The target is a pentapeptide repeat protein.

Target sequence: MNHDDVINLLREAWERGEHAKLYGENLSGADLSGAELRDTDLRIANMHGANLRFANLRGADLRFSNLRGADLYRANLYGANLCDADLRYANLAMTRWDGFAIDGLHPYRILLIPTPIGWQMTIGCWEGTPDDLRTLIAGDVWPEAEEDEITRRRPLLEAALHMVDAHIAAHPHVIEDLKERWEYPQVGVAAF

Starting binder sequence: MKRKVRYKVTYIKPDGDLDRIELKDFEIETDIEDDYDLPSRTINVTLDDGKEYIVRLIPLNKSI

All structures and binding outcomes here are computed predictions, not measurements.

## Variant 1: Y36F

Problem: How would Y36F change the binder's engagement with the target?

Solution: It is predicted to weaken engagement sharply. The binder's loop residue Y36 lies against target R88, Y89, Y108, G124 and C125, with its backbone hydrogen-bonded to R88. Phenylalanine lacks only the hydroxyl, yet the binder no longer docks reliably. The hydroxyl may suit this partly polar patch, though the contacts don't show how. The starting design remains the baseline, the best design so far, on which each new variant is built.

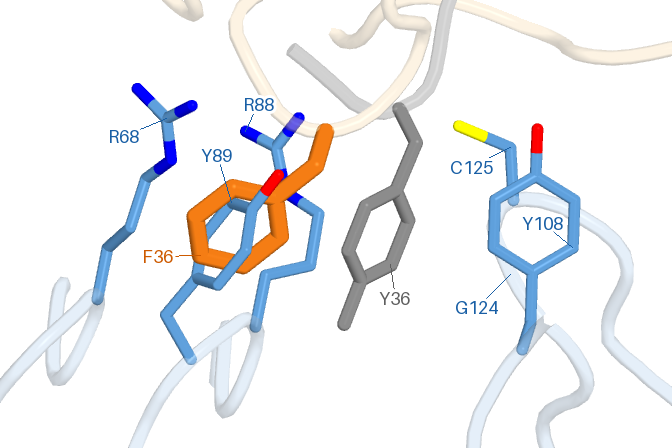
Y36F laid onto the baseline pose, with the old side chain in gray, the new one in orange, and target R68, R88, Y89, Y108, G124 and C125 in blue. Dashes in these pictures mark polar contacts in a single prediction; only those that persist from model to model count as bonds in the text.

## Variant 2: D35M and Y36D

Problem: Would the variant with D35M and Y36D bind better or worse than the baseline?

Solution: Worse, according to the prediction. Binder D35 only grazes target R88 and C125, while binder Y36 supplies a broad ring for packing. Aspartate probably cannot cover the same surface, though either mutation could explain why no convincing complex forms. Both are dropped.

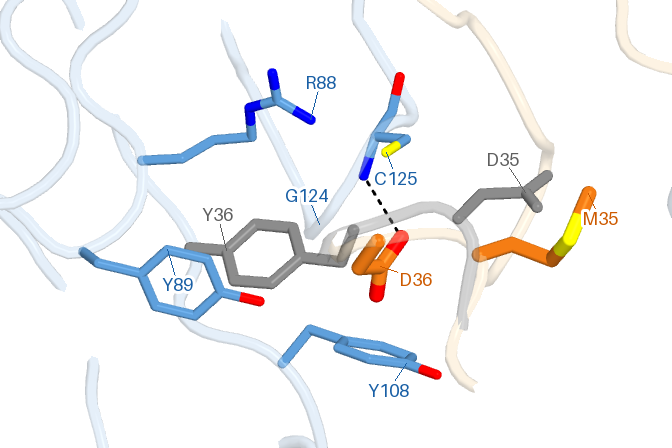
Y36D and D35M beside target R88, Y89, Y108, G124 and C125.

## Variant 3: I12M and N61I

Problem: Are I12M and N61I together deleterious to binding?

Solution: Yes, they are predicted to be highly deleterious. In the baseline, I12 on the binder's first strand rests on target I44 and F64, and binder N61 brushes target C125 and W126. With a flexible methionine in the strand and a branched isoleucine in the loop, the binder's placement becomes uncertain. This variant cannot separate the two effects.

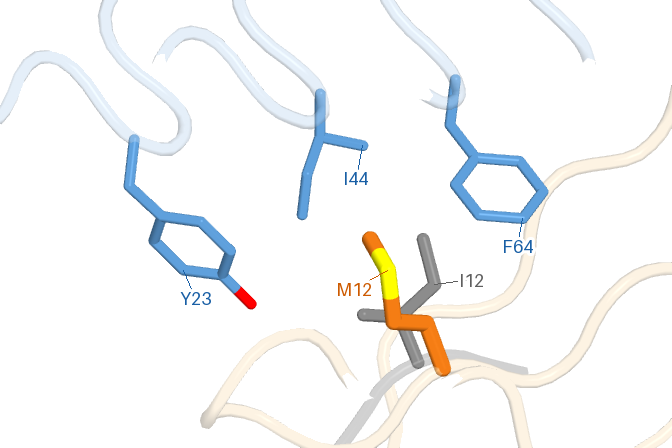
I12M near target Y23, I44 and F64.

## Variant 4: T10S

Problem: How does T10S change affinity for the target?

Solution: Predicted affinity stays about the same. On the binder's first strand, serine touches target F64 as threonine does, suggesting that the extra methyl group is dispensable. A salt bridge from binder D17 to target R43 disappears at no evident cost. Without a gain, the baseline keeps T10.

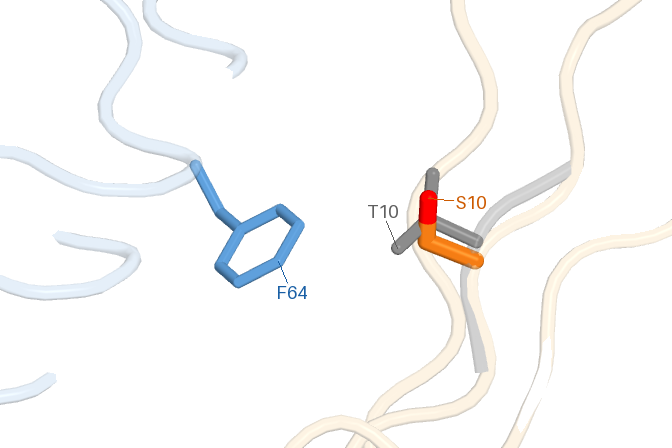
T10S next to target F64.

## Variant 5: K8R and I58L

Problem: What would K8R and I58L do to engagement with the target?

Solution: They weaken the modelled engagement. Binder K8, on the first strand, forms salt bridges with target D84 and E127, while I58 on the binder's fourth strand just reaches target D86. The mutations preserve charge and hydrophobicity, yet leave no dependable binding mode. Side-chain shape may therefore matter at one or both sites.

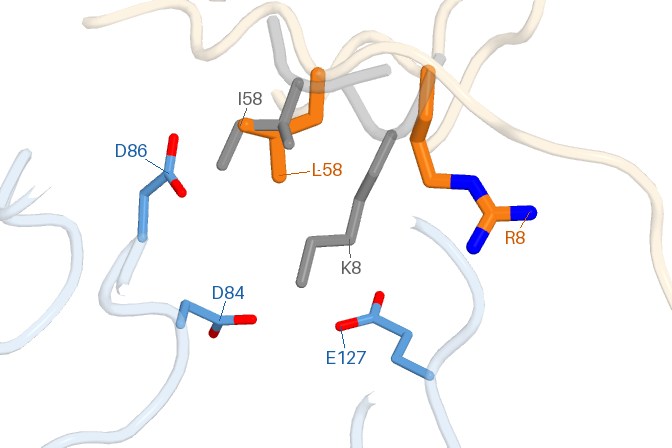
K8R and I58L overlaid on the baseline pose, with target D84, D86 and E127.

## Variant 6: N61S

Problem: Would the N61S variant bind better or worse than the baseline?

Solution: It is predicted to bind far better. In the binder's C-terminal loop, N61 only skims target C125 and W126. Serine settles against C125, and their backbones form a hydrogen bond. The smaller side chain plausibly lets the main chains approach, which seems to outweigh binder P59 losing its packing against target R88 and C125. N61S joins the baseline.

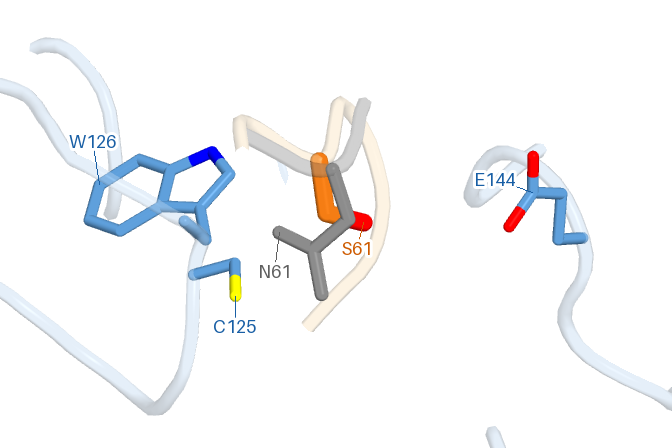
N61S with target C125, W126 and E144.

## Variant 7: L38I and R56A

Problem: Does combining L38I with R56A harm binding?

Solution: Yes, the computed harm is large. R56, on the binder's fourth strand, lies against target F64 and hydrogen-bonds to the target backbone there and at D84. Alanine's side chain cannot make such bonds. Binder L38 holds target R88 through its backbone, which isoleucine's branching might distort. Either change could account for the loss of a well-defined complex.

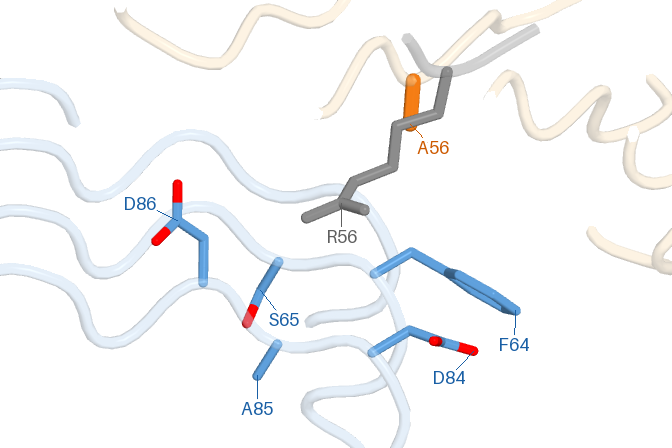
R56A facing target F64, S65, D84, A85 and D86.

## Variant 8: K8R and P39Q

Problem: How do K8R and P39Q change affinity?

Solution: They are expected to lower it greatly. Binder K8 pairs with target D84 and E127, whereas binder P39 hardly meets target R88 but may stiffen its own loop. As in variant 5, the binder finds no reliable position. That casts suspicion on the shared K8R, although neither variant tests it alone.

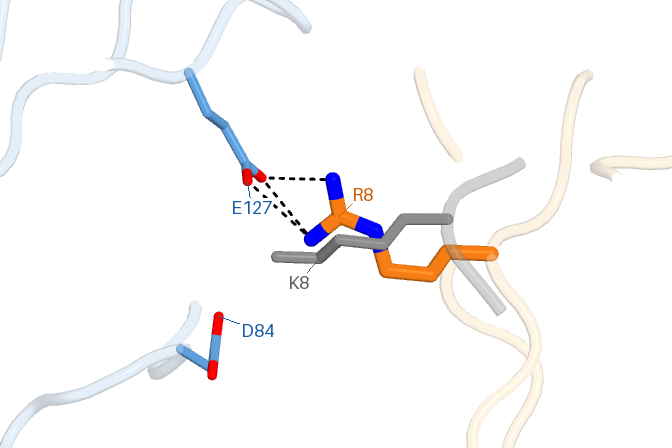
K8R alongside target D84 and E127.

## Variant 9: D34K and L38F

Problem: How would D34K and L38F alter the binder's engagement?

Solution: Predicted engagement becomes much weaker. Binder D34 hydrogen-bonds to target Y108 and leans against it, and binder L38 makes its backbone bond to target R88. Lysine reverses the charge and removes a hydrogen-bond acceptor, while phenylalanine adds bulk to the same loop. Either could be why the variant has no clear docking arrangement.

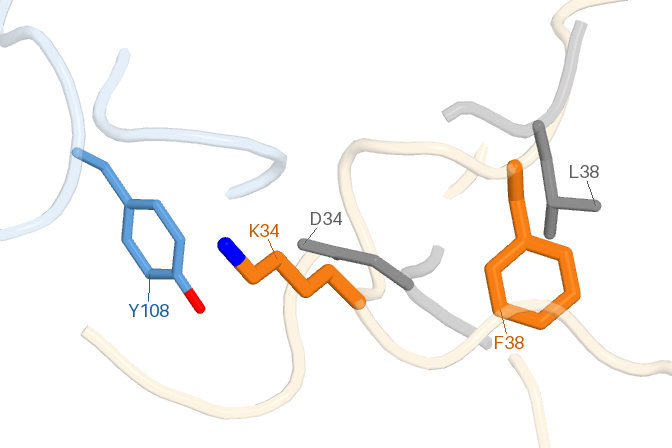
L38F and D34K shown with target Y108.

## Variant 10: I12M

Problem: Would I12M alone bind better or worse than the baseline?

Solution: Far worse, the prediction says. Methionine still contacts target I44 and F64, as isoleucine does. Elsewhere, however, binder L18 loses its packing against target F64, and binder S40 loses a hydrogen bond to target N66. The longer, unbranched side chain may shift how the binder sits. A mutation can keep its own contacts and still cost others.

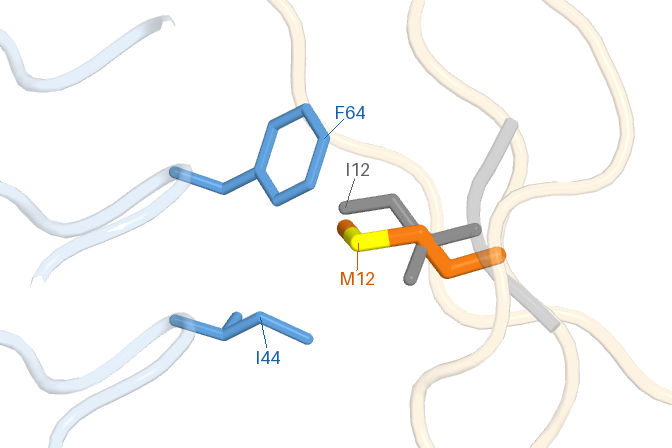
I12M against target I44 and F64.

## Variant 11: I12A and I54V

Problem: Is the pair I12A and I54V deleterious to binding?

Solution: Yes, severely so in the prediction. Binder I12 and I54, on the first and fourth strands, both meet target I44, and I12 also covers target F64. Both mutations trim away carbon, probably leaving this hydrophobic patch underfilled, and no trustworthy complex emerges.

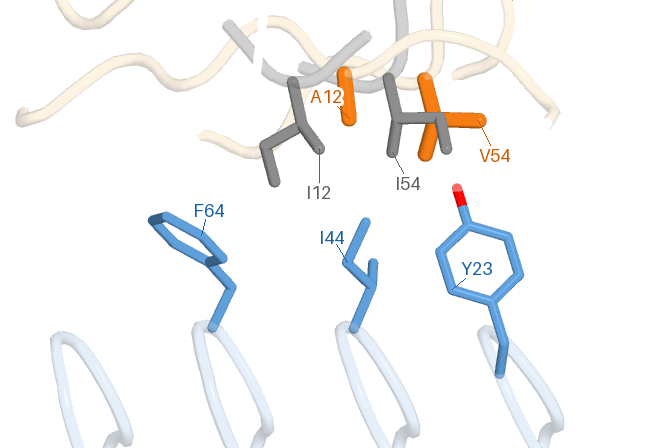
I12A and I54V near target Y23, I44 and F64.

## Variant 12: I64K

Problem: What does I64K do to affinity for the target?

Solution: Computed affinity falls steeply. I64, the binder's last residue, nestles among target I123, W126, L133, L136, W142 and L157, while its backbone hydrogen-bonds to target H106 and R153. Lysine would bring a charge into this oily pocket. The cost of stripping water from that charge likely explains why the binder has no settled position.

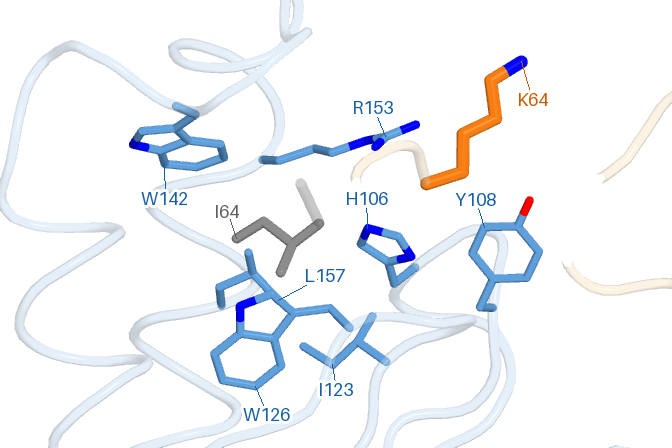
I64K placed on the baseline pose among target H106, Y108, I123, W126, W142, R153 and L157.

## Variant 13: S61D and I64M

Problem: How would S61D and I64M affect engagement with the target?

Solution: They are predicted to weaken it greatly. Aspartate adds size and charge where binder S61 meets the backbone of target C125. Methionine stays hydrophobic but may fit the target's pocket less snugly than binder I64. The binding mode becomes uncertain, and neither mutation can be singled out.

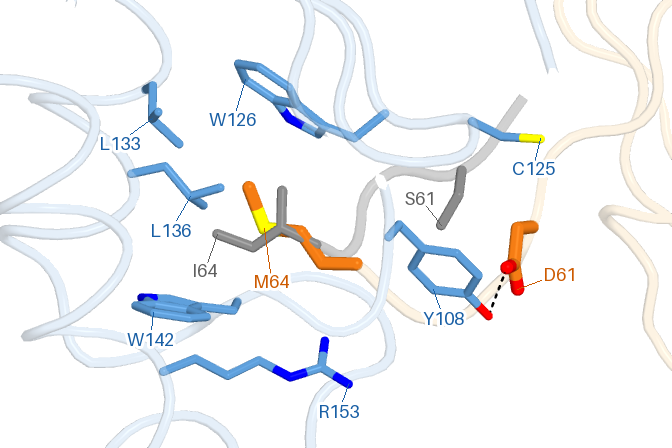
I64M and S61D with target Y108, C125, W126, L133, L136, W142 and R153.

## Variant 14: K13D and D37R

Problem: Would a variant carrying K13D and D37R bind better or worse than the baseline?

Solution: Its modelled binding is far worse. Binder K13 has only a glancing contact with target Y23, but binder D37 hydrogen-bonds to target Y89 and, through its backbone, to target R68. An arginine there may be repelled by R68. With two charges reversed at once, the cause of the unreliable docking stays open.

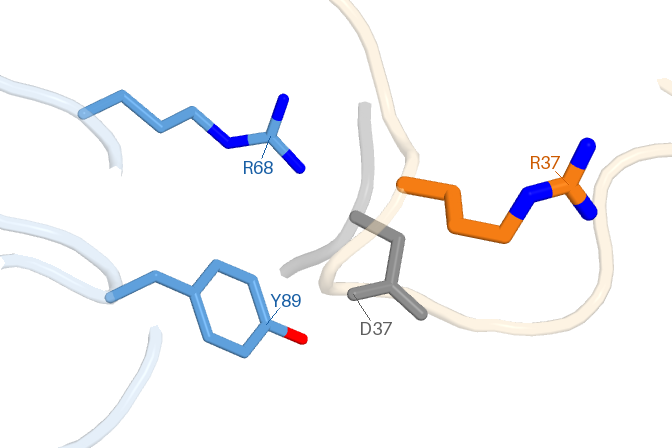
D37R superimposed on the baseline pose beside target R68 and Y89.

## Variant 15: T10S and L60F

Problem: Are T10S and L60F together deleterious to binding?

Solution: No, they are predicted to be advantageous. Binder S10 keeps threonine's contact with target F64, and binder F60 lies against target E127 as leucine does, so the contacts don't explain the gain. T10S is about neutral in variant 4, hinting that the broader ring helps, but L60F is not tested alone. Both mutations join N61S in the baseline.

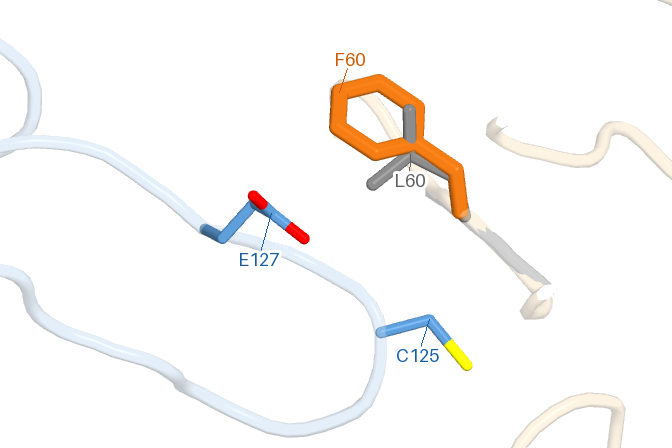
L60F next to target C125 and E127.

## Variant 16: L23V

Problem: How does L23V change affinity for the target?

Solution: It lowers predicted affinity by a wide margin. L23, on the binder's second strand, has no lasting contact with the target, yet with valine the binder cannot be placed with any certainty. The interface offers no explanation. Leucine may instead support the binder's own fold.

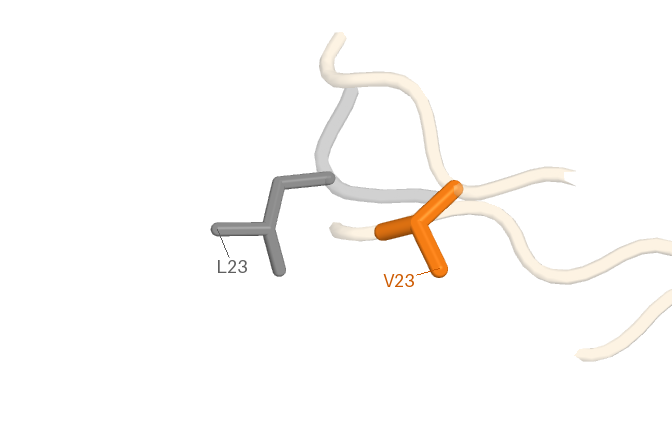
L23V laid onto the baseline pose, with no target residue close enough to draw.

## Variant 17: L23V and F60V

Problem: How would L23V plus F60V change the binder's engagement?

Solution: Engagement is expected to be much weaker. F60V removes the ring that rests on target E127, and the variant forms no convincing complex. Because L23V causes a large predicted loss by itself, this says little about valine at binder position 60.

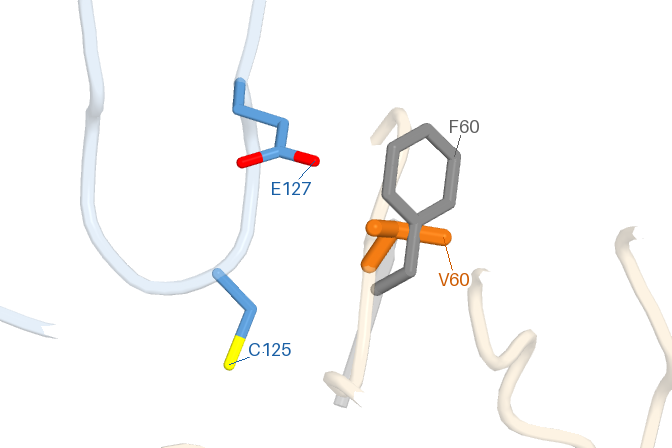
F60V near target C125 and E127.

## Variant 18: I12L and L38Y

Problem: Would the variant with I12L and L38Y bind better or worse than the baseline?

Solution: It is computed to bind far worse. Leucine moves the branch point of binder I12, possibly spoiling its fit against target I44 and F64. Tyrosine adds a large ring where the backbone of binder L38 bonds to target R88. Either or both could be why the docking becomes doubtful, and neither is kept.

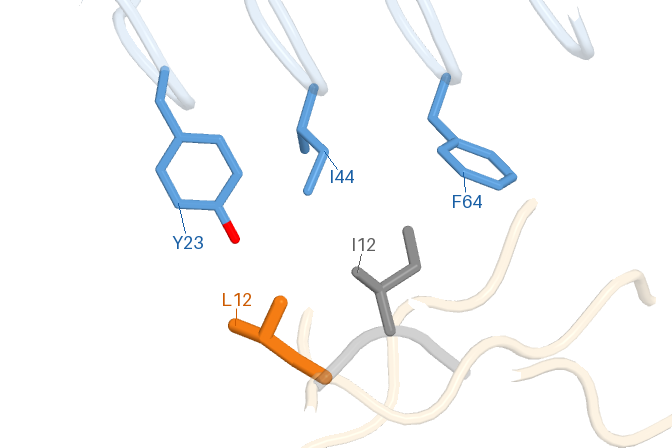
I12L overlaid on the baseline pose with target Y23, I44 and F64.

## What this target wants

The best design carries T10S, L60F and N61S. It is predicted to bind far better than the start, with a confidently modelled interface.

Final binder sequence: MKRKVRYKVSYIKPDGDLDRIELKDFEIETDIEDDYDLPSRTINVTLDDGKEYIVRLIPFSKSI

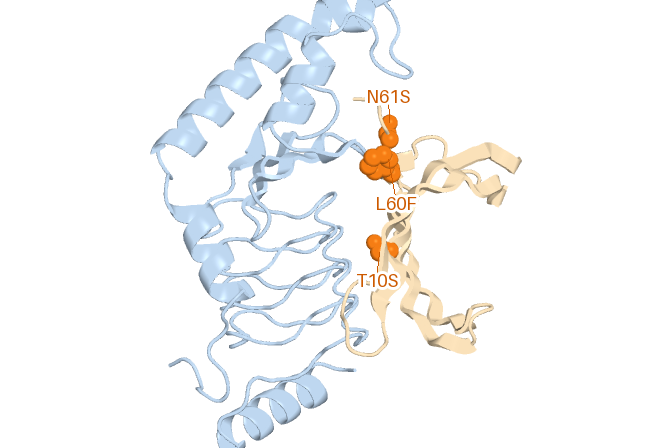
The whole final complex, with the target in pale blue, the binder in pale orange, and side chains that differ from the start as orange spheres.

At the binder's C-terminus, the predictions favor isoleucine at position 64, filling the hydrophobic pocket around target W126 and W142, and a small serine at 61, where the backbone pairs with target C125. Phenylalanine at binder position 60, against target E127, is favored together with serine at binder position 10.

On the binder's strands, they favor isoleucine at 12, over target I44 and F64. The best design also retains hydrophobic binder I54 beside it, binder K8 bridging to target D84 and E127, and binder R56 donating hydrogen bonds to the target backbone. In the binder's middle loop, Y36 is preferred with its hydroxyl, flanked by D34 and D37, which bond to target Y108 and Y89, and by binder L38. Support for binder K8, D34, D37, L38, I54 and R56 is less direct, resting on contacts and paired mutations.

The predictions argue most clearly against lysine at binder position 64 and three mild-looking swaps: I12M, Y36F and, away from the interface, L23V. A chemically similar side chain is no guarantee of similar predicted binding here.